# Editing a nanobody against an SHSP domain-containing protein

The target is an SHSP domain-containing protein from Methanosarcinaceae.

Target sequence, possibly a single domain: MYHDDKHERLTIEVELPDVMDEHITLIMHENSFYIKAFSETVEYMGSYFLDGPVDPEKTVAVNNNGMLTITVPYKEGFACARFVPID

Starting nanobody, numbered sequentially along the chain: QVQLVETGGGLVQPGGSLRLSCTASGFTISSGSMNWVRQAPGKGLEWLSGIAGSIGILSYADSVKGRFTISRDNAKNTLYLQMNSLQPDDTAVYFCARADSSGPVTDPDEYDYWGQGTQVTVSS

The predicted pose of the binder on its target:
């Protein structure tokens, strides 16, 4: 089992229209992630399972005008939860 | 009765494009995780992309990111896969499948309903 030189990655895209970067919280775990996001008129919170494990320490997240793109490699060892900065 | 029916497969030359469709009946596609999976000749199942939950969380395997685009039309209860820049090793039977989850599910062992698949052949 195994494929490791390849650093396979999972890309997740979430539409968060009209939400500014500083109003998005993303917490990534090995087998789940949590998003909280708000604007003047809406608030969104959701937790979602992942088939992982993924590596939270190597997660990148970018908000492009209301499209949050999360890219994370699958984990080959263990990892801890971390806050993910929004670009 | 739950049913998933794929259409849109066929023969295409390298560099070409195809759009696959998967029409669901017996359940609402936004109530779960909808996924595209392929099986190349002599290979196991490979998850490609999914769209999940009412908000439509998208997910992509690295092998197809940038070339394939998943989408859905909830009014038509139909899932789509736009495949661009196709190459011979994209040759496979492509299945749509469902998991009972509001978030991404990338392990095909978790899928509870499958279509019968549509053949895509990329050959010069």

All structures and effects described here are a model's predictions, plausible but untested by experiment.

## Met59 and Ser106

The first variant gives the nanobody methionine in place of Ser59 and serine in place of Thr106, and predicted binding is greatly reduced. Ser59, in CDR2, only brushes target Leu10, Thr11 and Ile12, while Thr106, in CDR3, hydrogen-bonds to target Asp51 through both backbone and side chain. Methionine adds bulk, and serine drops a methyl group that may orient the hydroxyl. The model cannot place this variant reliably, and either edit could be responsible.

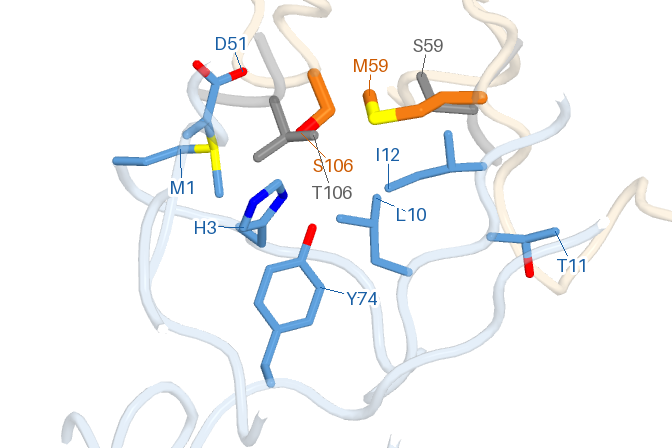
Methionine in place of Ser59 and serine in place of Thr106, with old side chains gray, new ones orange, and target residues including Leu10, Ile12 and Asp51 blue. In every panel, a dashed line is a polar contact in that particular model; a bond that most other predictions lack is treated as absent in the text.

## Thr104

With threonine in place of Pro104, the modelled interaction gets much weaker than in the starting design. This CDR3 proline rests against target Ile12, Phe33 and Leu50, and no dependable complex emerges without it. Its rigid, nonpolar ring probably both shapes the loop and suits that hydrophobic patch better than threonine does.

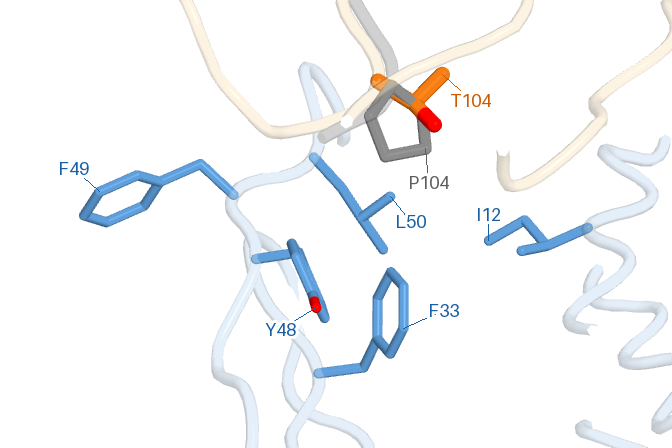
Threonine in place of Pro104, overlaid on the earlier pose near target Ile12, Phe33 and Leu50.

## Ile59

Isoleucine in place of Ser59 is predicted to be harmful. The serine lies lightly against the target strand from Leu10 to Ile12, whereas the variant's placement is uncertain. Isoleucine matches those hydrophobic neighbours chemically, but it may be too large for the space, or the hydroxyl may matter.

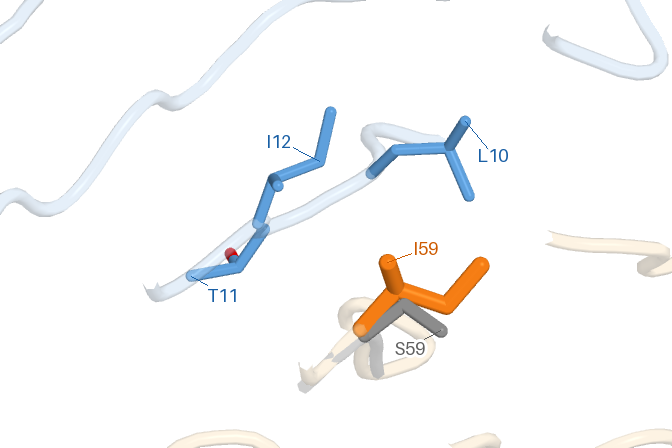
Isoleucine in place of Ser59, beside target Leu10, Thr11 and Ile12.

## Ile58 and Thr104

Combining isoleucine in place of Leu58 with threonine in place of Pro104 gives a far poorer predicted binder. Leu58, in CDR2, lies against target Glu13 and shares a backbone hydrogen bond with it. The new contacts cannot be modelled with confidence. Thr104 is already very damaging alone, so this result says little about Ile58.

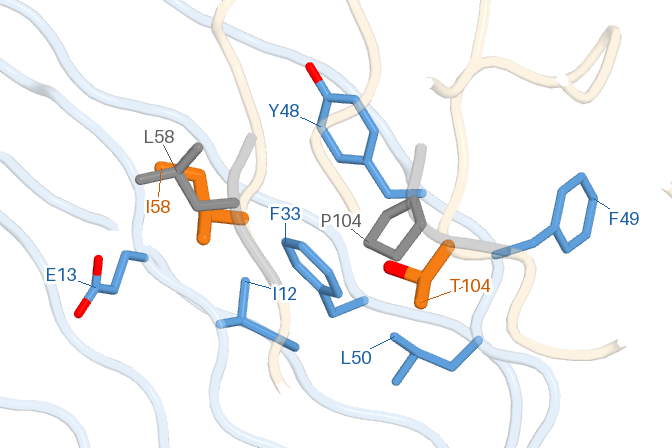
Isoleucine in place of Leu58 and threonine in place of Pro104, near target Glu13, Phe33 and Leu50.

## Asn107 and Ala110

Asparagine in place of Asp107 and alanine in place of Glu110 together improve predicted binding, and this variant becomes the current lead. In CDR3, Asn107 keeps the aspartate's backbone hydrogen bond to target Asp51, though it packs less closely. Position 110 has no lasting target contact before or after. Each edit removes a negative charge from a loop facing an acidic residue, so reduced repulsion is a reasonable inference, although their contributions cannot be separated.

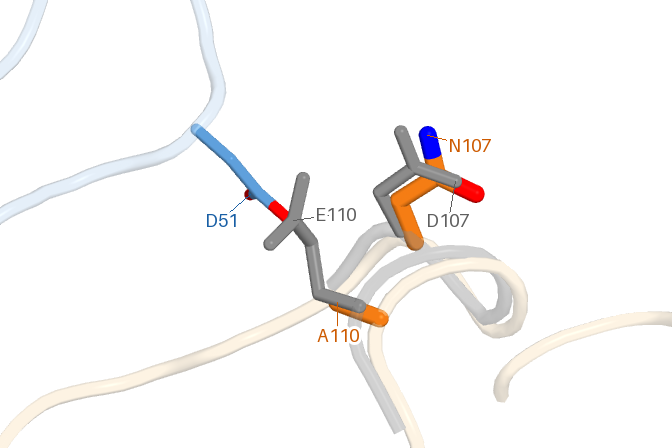
Asparagine in place of Asp107 and alanine in place of Glu110, with target Asp51.

## Asn56 and Tyr57

The next variant has asparagine in place of Gly56 and tyrosine in place of Ile57, and predicted binding falls far below that of the current lead. In CDR2, Gly56 grazes target Glu13, and Ile57 nestles among target Val14, Phe33 and Tyr48. The model finds no convincing fit afterwards. Tyrosine may crowd that hydrophobic site, or the loop may need glycine's backbone freedom.

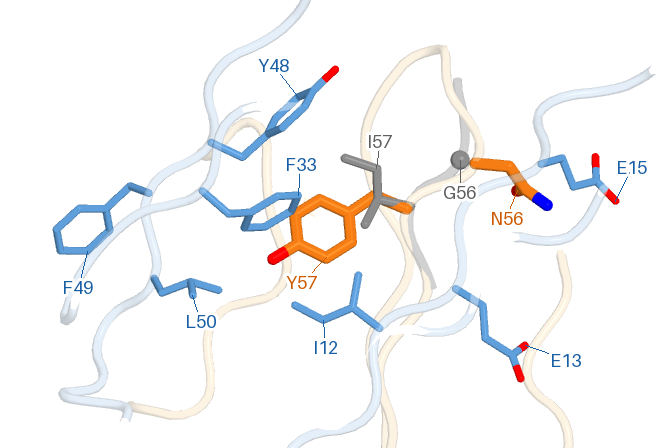
Asparagine in place of Gly56 and tyrosine in place of Ile57, overlaid on the earlier pose near target Glu13, Phe33 and Tyr48.

## Ala105 and Glu106

Alanine in place of Val105 with glutamate in place of Thr106 is predicted to be very harmful. Val105 has only marginal contact with target Asp51, but Thr106 hydrogen-bonds to it. Glutamate would replace a hydrogen-bond donor with a like charge beside that aspartate. Repulsion is plausible, though the new geometry is unresolved and the alanine may contribute.

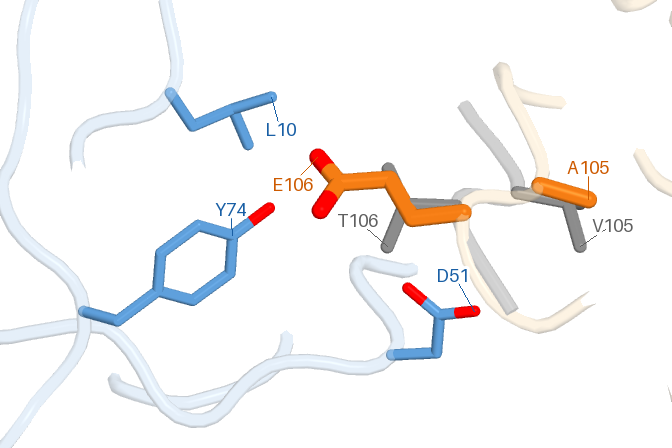
Alanine in place of Val105 and glutamate in place of Thr106, overlaid on the earlier pose near target Asp51 and Tyr74.

## Gln58

Glutamine in place of Leu58 leaves predicted binding about unchanged, and the current lead stays. Leucine's backbone hydrogen bond and packing involve target Glu13, whereas glutamine makes both with target Met45. This switch suggests a different docking arrangement, so a similar outcome need not mean a preserved interface.

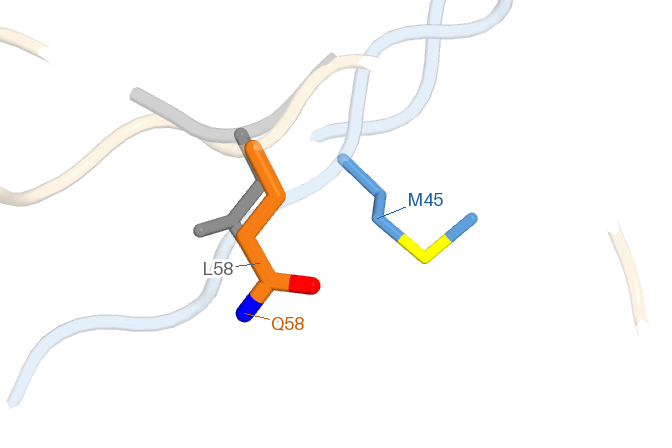
Glutamine in place of Leu58 beside target Met45, with the earlier binder overlaid on the variant's pose.

## Gly102

With glycine in place of Ser102, the modelled interaction gets stronger, and the edit joins Asn107 and Ala110 in the current lead. Either residue only skims target Tyr48, so direct contact does not explain the gain. Further along CDR3, Asn107 now settles against target Asp51, suggesting that glycine lets the loop adopt a more suitable shape.

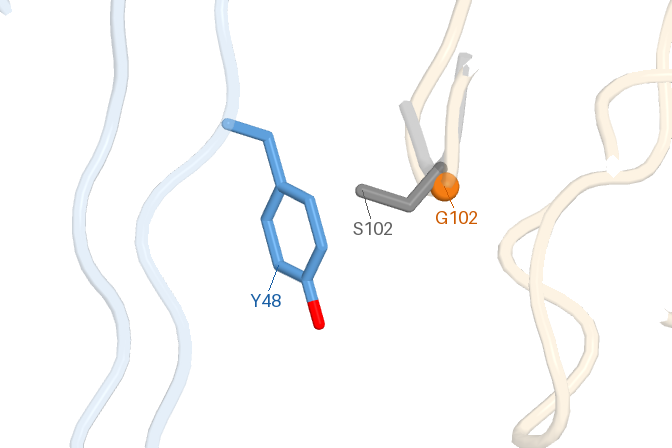
Glycine in place of Ser102, near target Tyr48.

## Tyr57 and Asn58

Tyrosine in place of Ile57 and asparagine in place of Leu58 make a much poorer predicted binder. In the current lead, Ile57 touches target Val14 and Tyr48, and Leu58 pairs with the backbone of target Glu13. The variant has no well-defined docking. Both Tyr57 variants fare badly, which casts suspicion on the large ring, but neither tests it alone.

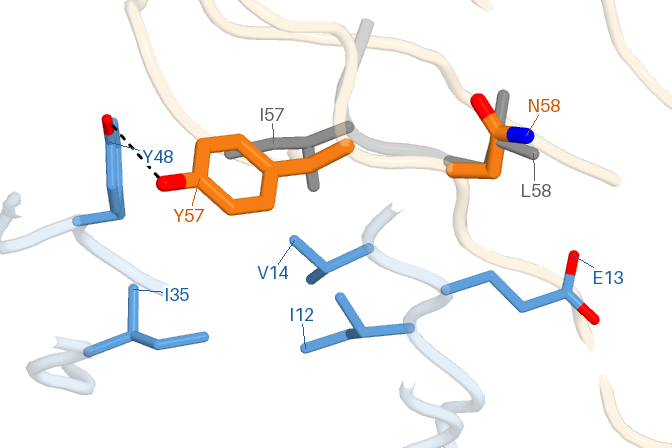
Tyrosine in place of Ile57 and asparagine in place of Leu58, near target Glu13, Val14 and Tyr48.

## Ser102 and Asp103

When the nanobody takes serine in place of Gly102 and aspartate in place of Gly103, predicted binding is sharply reduced. Both glycines sit at the fringe of target Tyr48, and the edited loop cannot be positioned reliably. Serine undoes a helpful edit, while aspartate may further restrict the backbone and returns negative charge to CDR3.

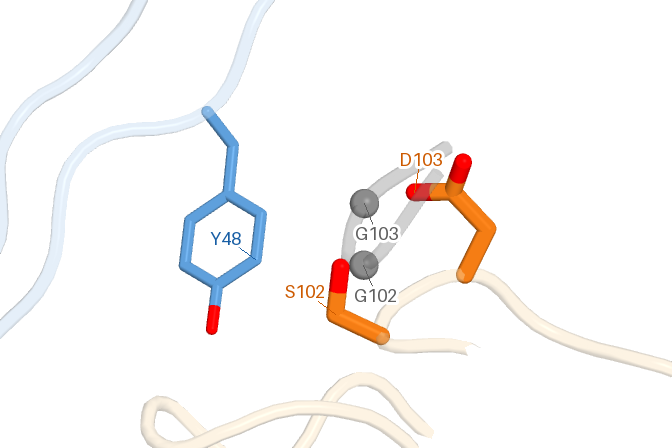
Serine in place of Gly102 and aspartate in place of Gly103, near target Tyr48.

## Gly104 and Tyr107

Glycine in place of Pro104, together with tyrosine in place of Asn107, greatly weakens the modelled interaction. Glycine has no side chain to cover target Ile12, Phe33 and Leu50 as proline does, and tyrosine is much bulkier than the asparagine resting on target Asp51. Either could explain the loss, but there is no trustworthy structure to decide between them.

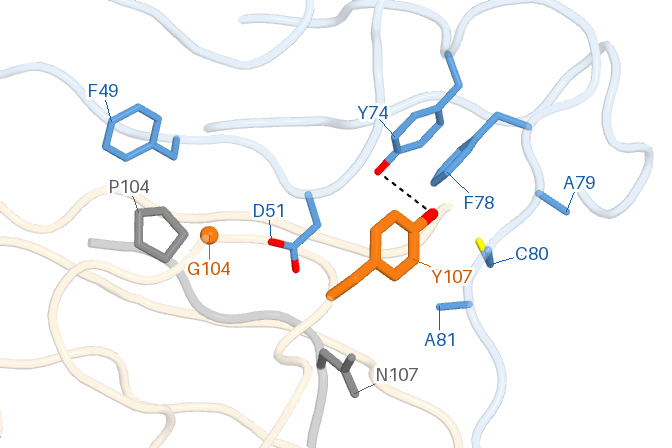
Glycine in place of Pro104 and tyrosine in place of Asn107, with target residues including Phe49, Asp51 and Tyr74.

## Arg59 and Leu105

A variant with arginine in place of Ser59 and leucine in place of Val105 is a far poorer predicted binder. The original contacts are faint, Ser59 with target Leu10 to Ile12 and Val105 with target Asp51, and the new ones are uncertain. Arginine, like methionine and isoleucine before it, may be too big for position 59, although Leu105 could share the blame.

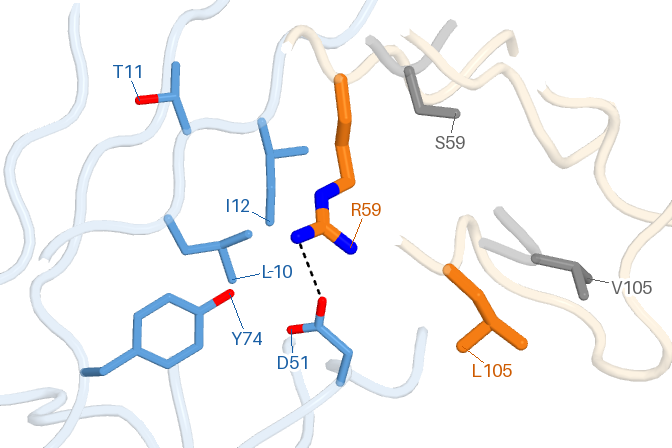
Arginine in place of Ser59 and leucine in place of Val105, near target Leu10, Ile12 and Asp51.

## His105

Histidine in place of Val105 is predicted to be strongly harmful. Histidine presses more closely on target Asp51 than valine does, and nanobody Ile57 gains contact with target Phe33. However, target Asp51 loses its hydrogen bond with the Thr106 backbone and its packing with Asn107, and framework Asp62 loses its backbone bond to target Arg9. The larger ring seems to gain local contact by displacing other parts of the nanobody.

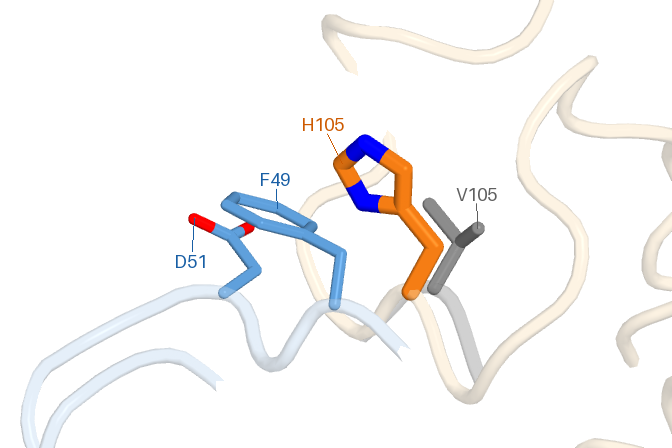
Histidine in place of Val105, beside target Phe49 and Asp51.

## Thr59 and Arg110

Threonine in place of Ser59 and arginine in place of Ala110 yield a better predicted binder, and both enter the current lead. Thr59 fits against target Leu10 and Ile12, which serine hardly reaches. It adds just a methyl group and keeps the hydroxyl, unlike the larger residues tried there.

Arg110 forms a salt bridge with target Asp51, where alanine has no stable contact. Meanwhile, nanobody Pro104 trades its contacts with target Ile12 and Leu50 for target Tyr48. Both edits have a plausible benefit, but neither is tested alone.

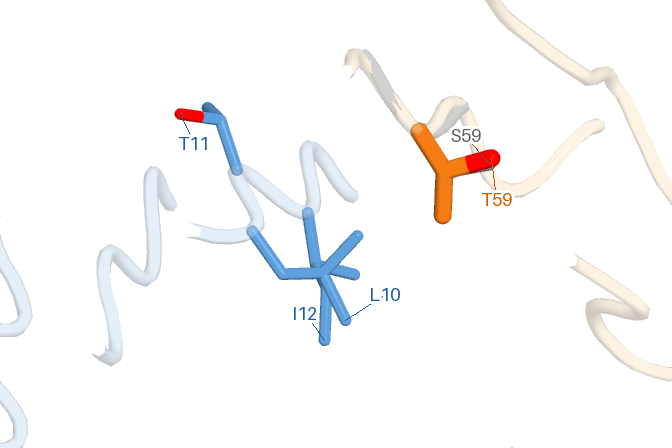
Threonine in place of Ser59, beside target Leu10, Thr11 and Ile12.

## Met103

With methionine in place of Gly103, predicted binding drops steeply. The glycine makes only glancing contact with target Tyr48, and the variant settles into no reliable arrangement. Taken with the Asp103 variant, this suggests that the loop needs glycine's flexibility here or lacks room for a side chain.

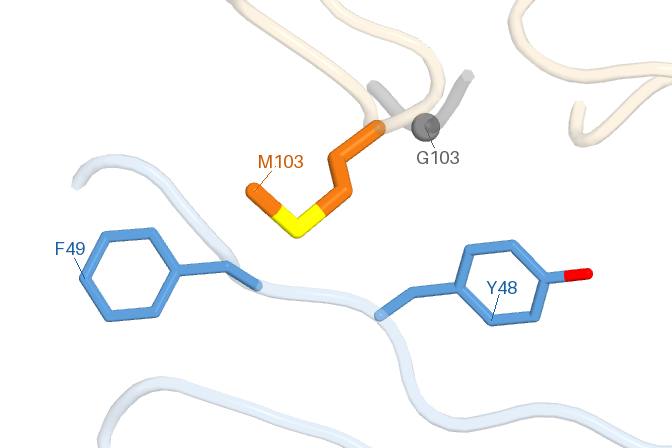
Methionine in place of Gly103, near target Tyr48 and Phe49.

## Val104 and Ile106

Valine in place of Pro104 and isoleucine in place of Thr106 make the modelled interaction much weaker. Val104 keeps contact with target Phe33, exchanges target Tyr48 for Leu50, and adds backbone hydrogen bonds to target Phe49 and Asp51. Ile106 leans on target Asp51 and Tyr74 but loses threonine's backbone bond to Asp51, while nanobody Asn107 swaps packing for a backbone bond there. These contacts do not readily explain so large a loss. Reduced loop rigidity or a nonpolar group against the aspartate may be costly.

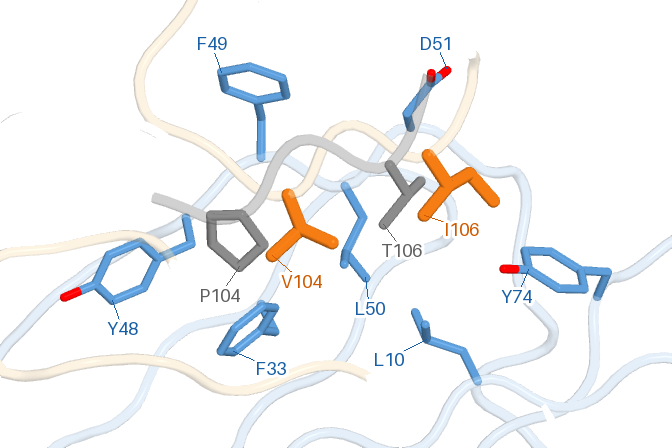
Valine in place of Pro104 and isoleucine in place of Thr106, near target Phe33, Phe49, Leu50, Asp51 and Tyr74.

## Ile58

Isoleucine in place of Leu58 is predicted to be harmless but brings no clear gain, so the current lead keeps leucine. The backbone hydrogen bond with target Glu13 survives, while packing against that residue is lost. The backbone therefore seems to matter more here than the exact side chain.

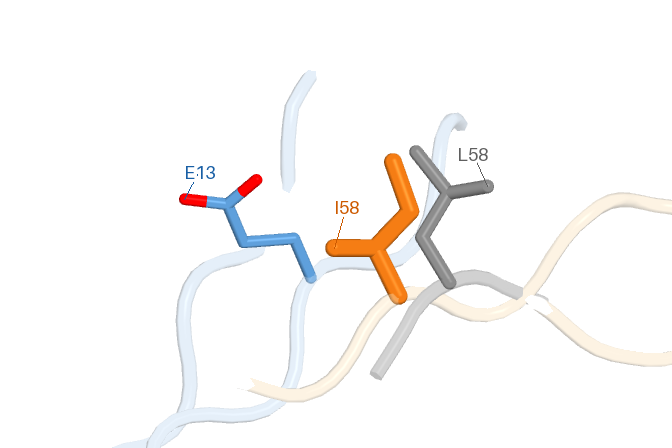
Isoleucine in place of Leu58, beside target Glu13.

## Thr55 and Leu105

With threonine in place of Ile55 and leucine in place of Val105, predicted binding is greatly reduced. Ile55, in CDR2, lies against target Tyr44, a contact that the smaller, more polar threonine does not hold. Leu105 stays peripheral like valine, brushing target Phe49 and Asp51, and nanobody Thr106 and Asn107 gain hydrogen bonds to that aspartate. The lost hydrophobic contact may outweigh these gains, but every variant that alters Val105 also does poorly.

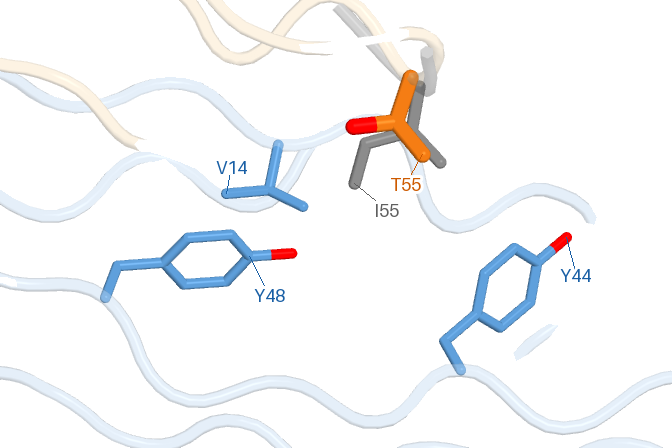
Threonine in place of Ile55, near target Val14, Tyr44 and Tyr48.

## The design with Thr59, Gly102, Asn107 and Arg110

The best design overall carries threonine in place of Ser59, glycine in place of Ser102, asparagine in place of Asp107 and arginine in place of Glu110. It is a far better predicted binder than the starting nanobody, and its interface is modelled with confidence.

Final sequence: QVQLVETGGGLVQPGGSLRLSCTASGFTISSGSMNWVRQAPGKGLEWLSGIAGSIGILTYADSVKGRFTISRDNAKNTLYLQMNSLQPDDTAVYFCARADSGGPVTNPDRYDYWGQGTQVTVSS

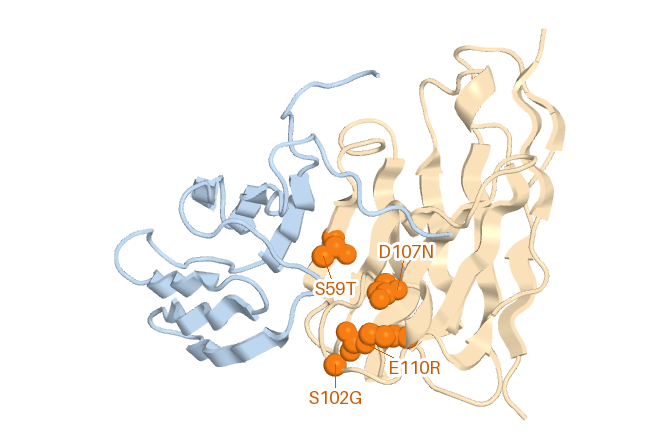
The whole final complex, with the target pale blue, the nanobody pale orange and the side chains that differ from the start as orange spheres.

## What this target wants from a binder

The predictions favor backbone pairing along a target strand, with nanobody Leu58, Tyr60 and Asp62 bonding to target Glu13, Thr11 and Arg9, respectively. Salt bridges from framework Asp62 to target Arg9 and from framework Lys65 to target Glu13 accompany it. Position 58 tolerates isoleucine, while position 59 seems to prefer a small side chain with a hydroxyl.

They also favor hydrophobic cover: nanobody Trp47 on target Leu10, Ile55 on target Tyr44, Ile57 on target Val14 and Tyr48, and Pro104 on target Phe33 and Tyr48. Around that proline, CDR3 does best with glycines at 102 and 103 and valine at 105. Facing target Asp51, the preferred side chains are neutral and polar at 106 and 107, and positive at 110.

Single edits argue against Ile59, Met103, Thr104 and His105 in the nanobody. With less certainty, because the edits come in pairs, the predictions also discourage tyrosine at 57, a smaller polar residue at 55, replacing Thr106, and acidic side chains near target Asp51.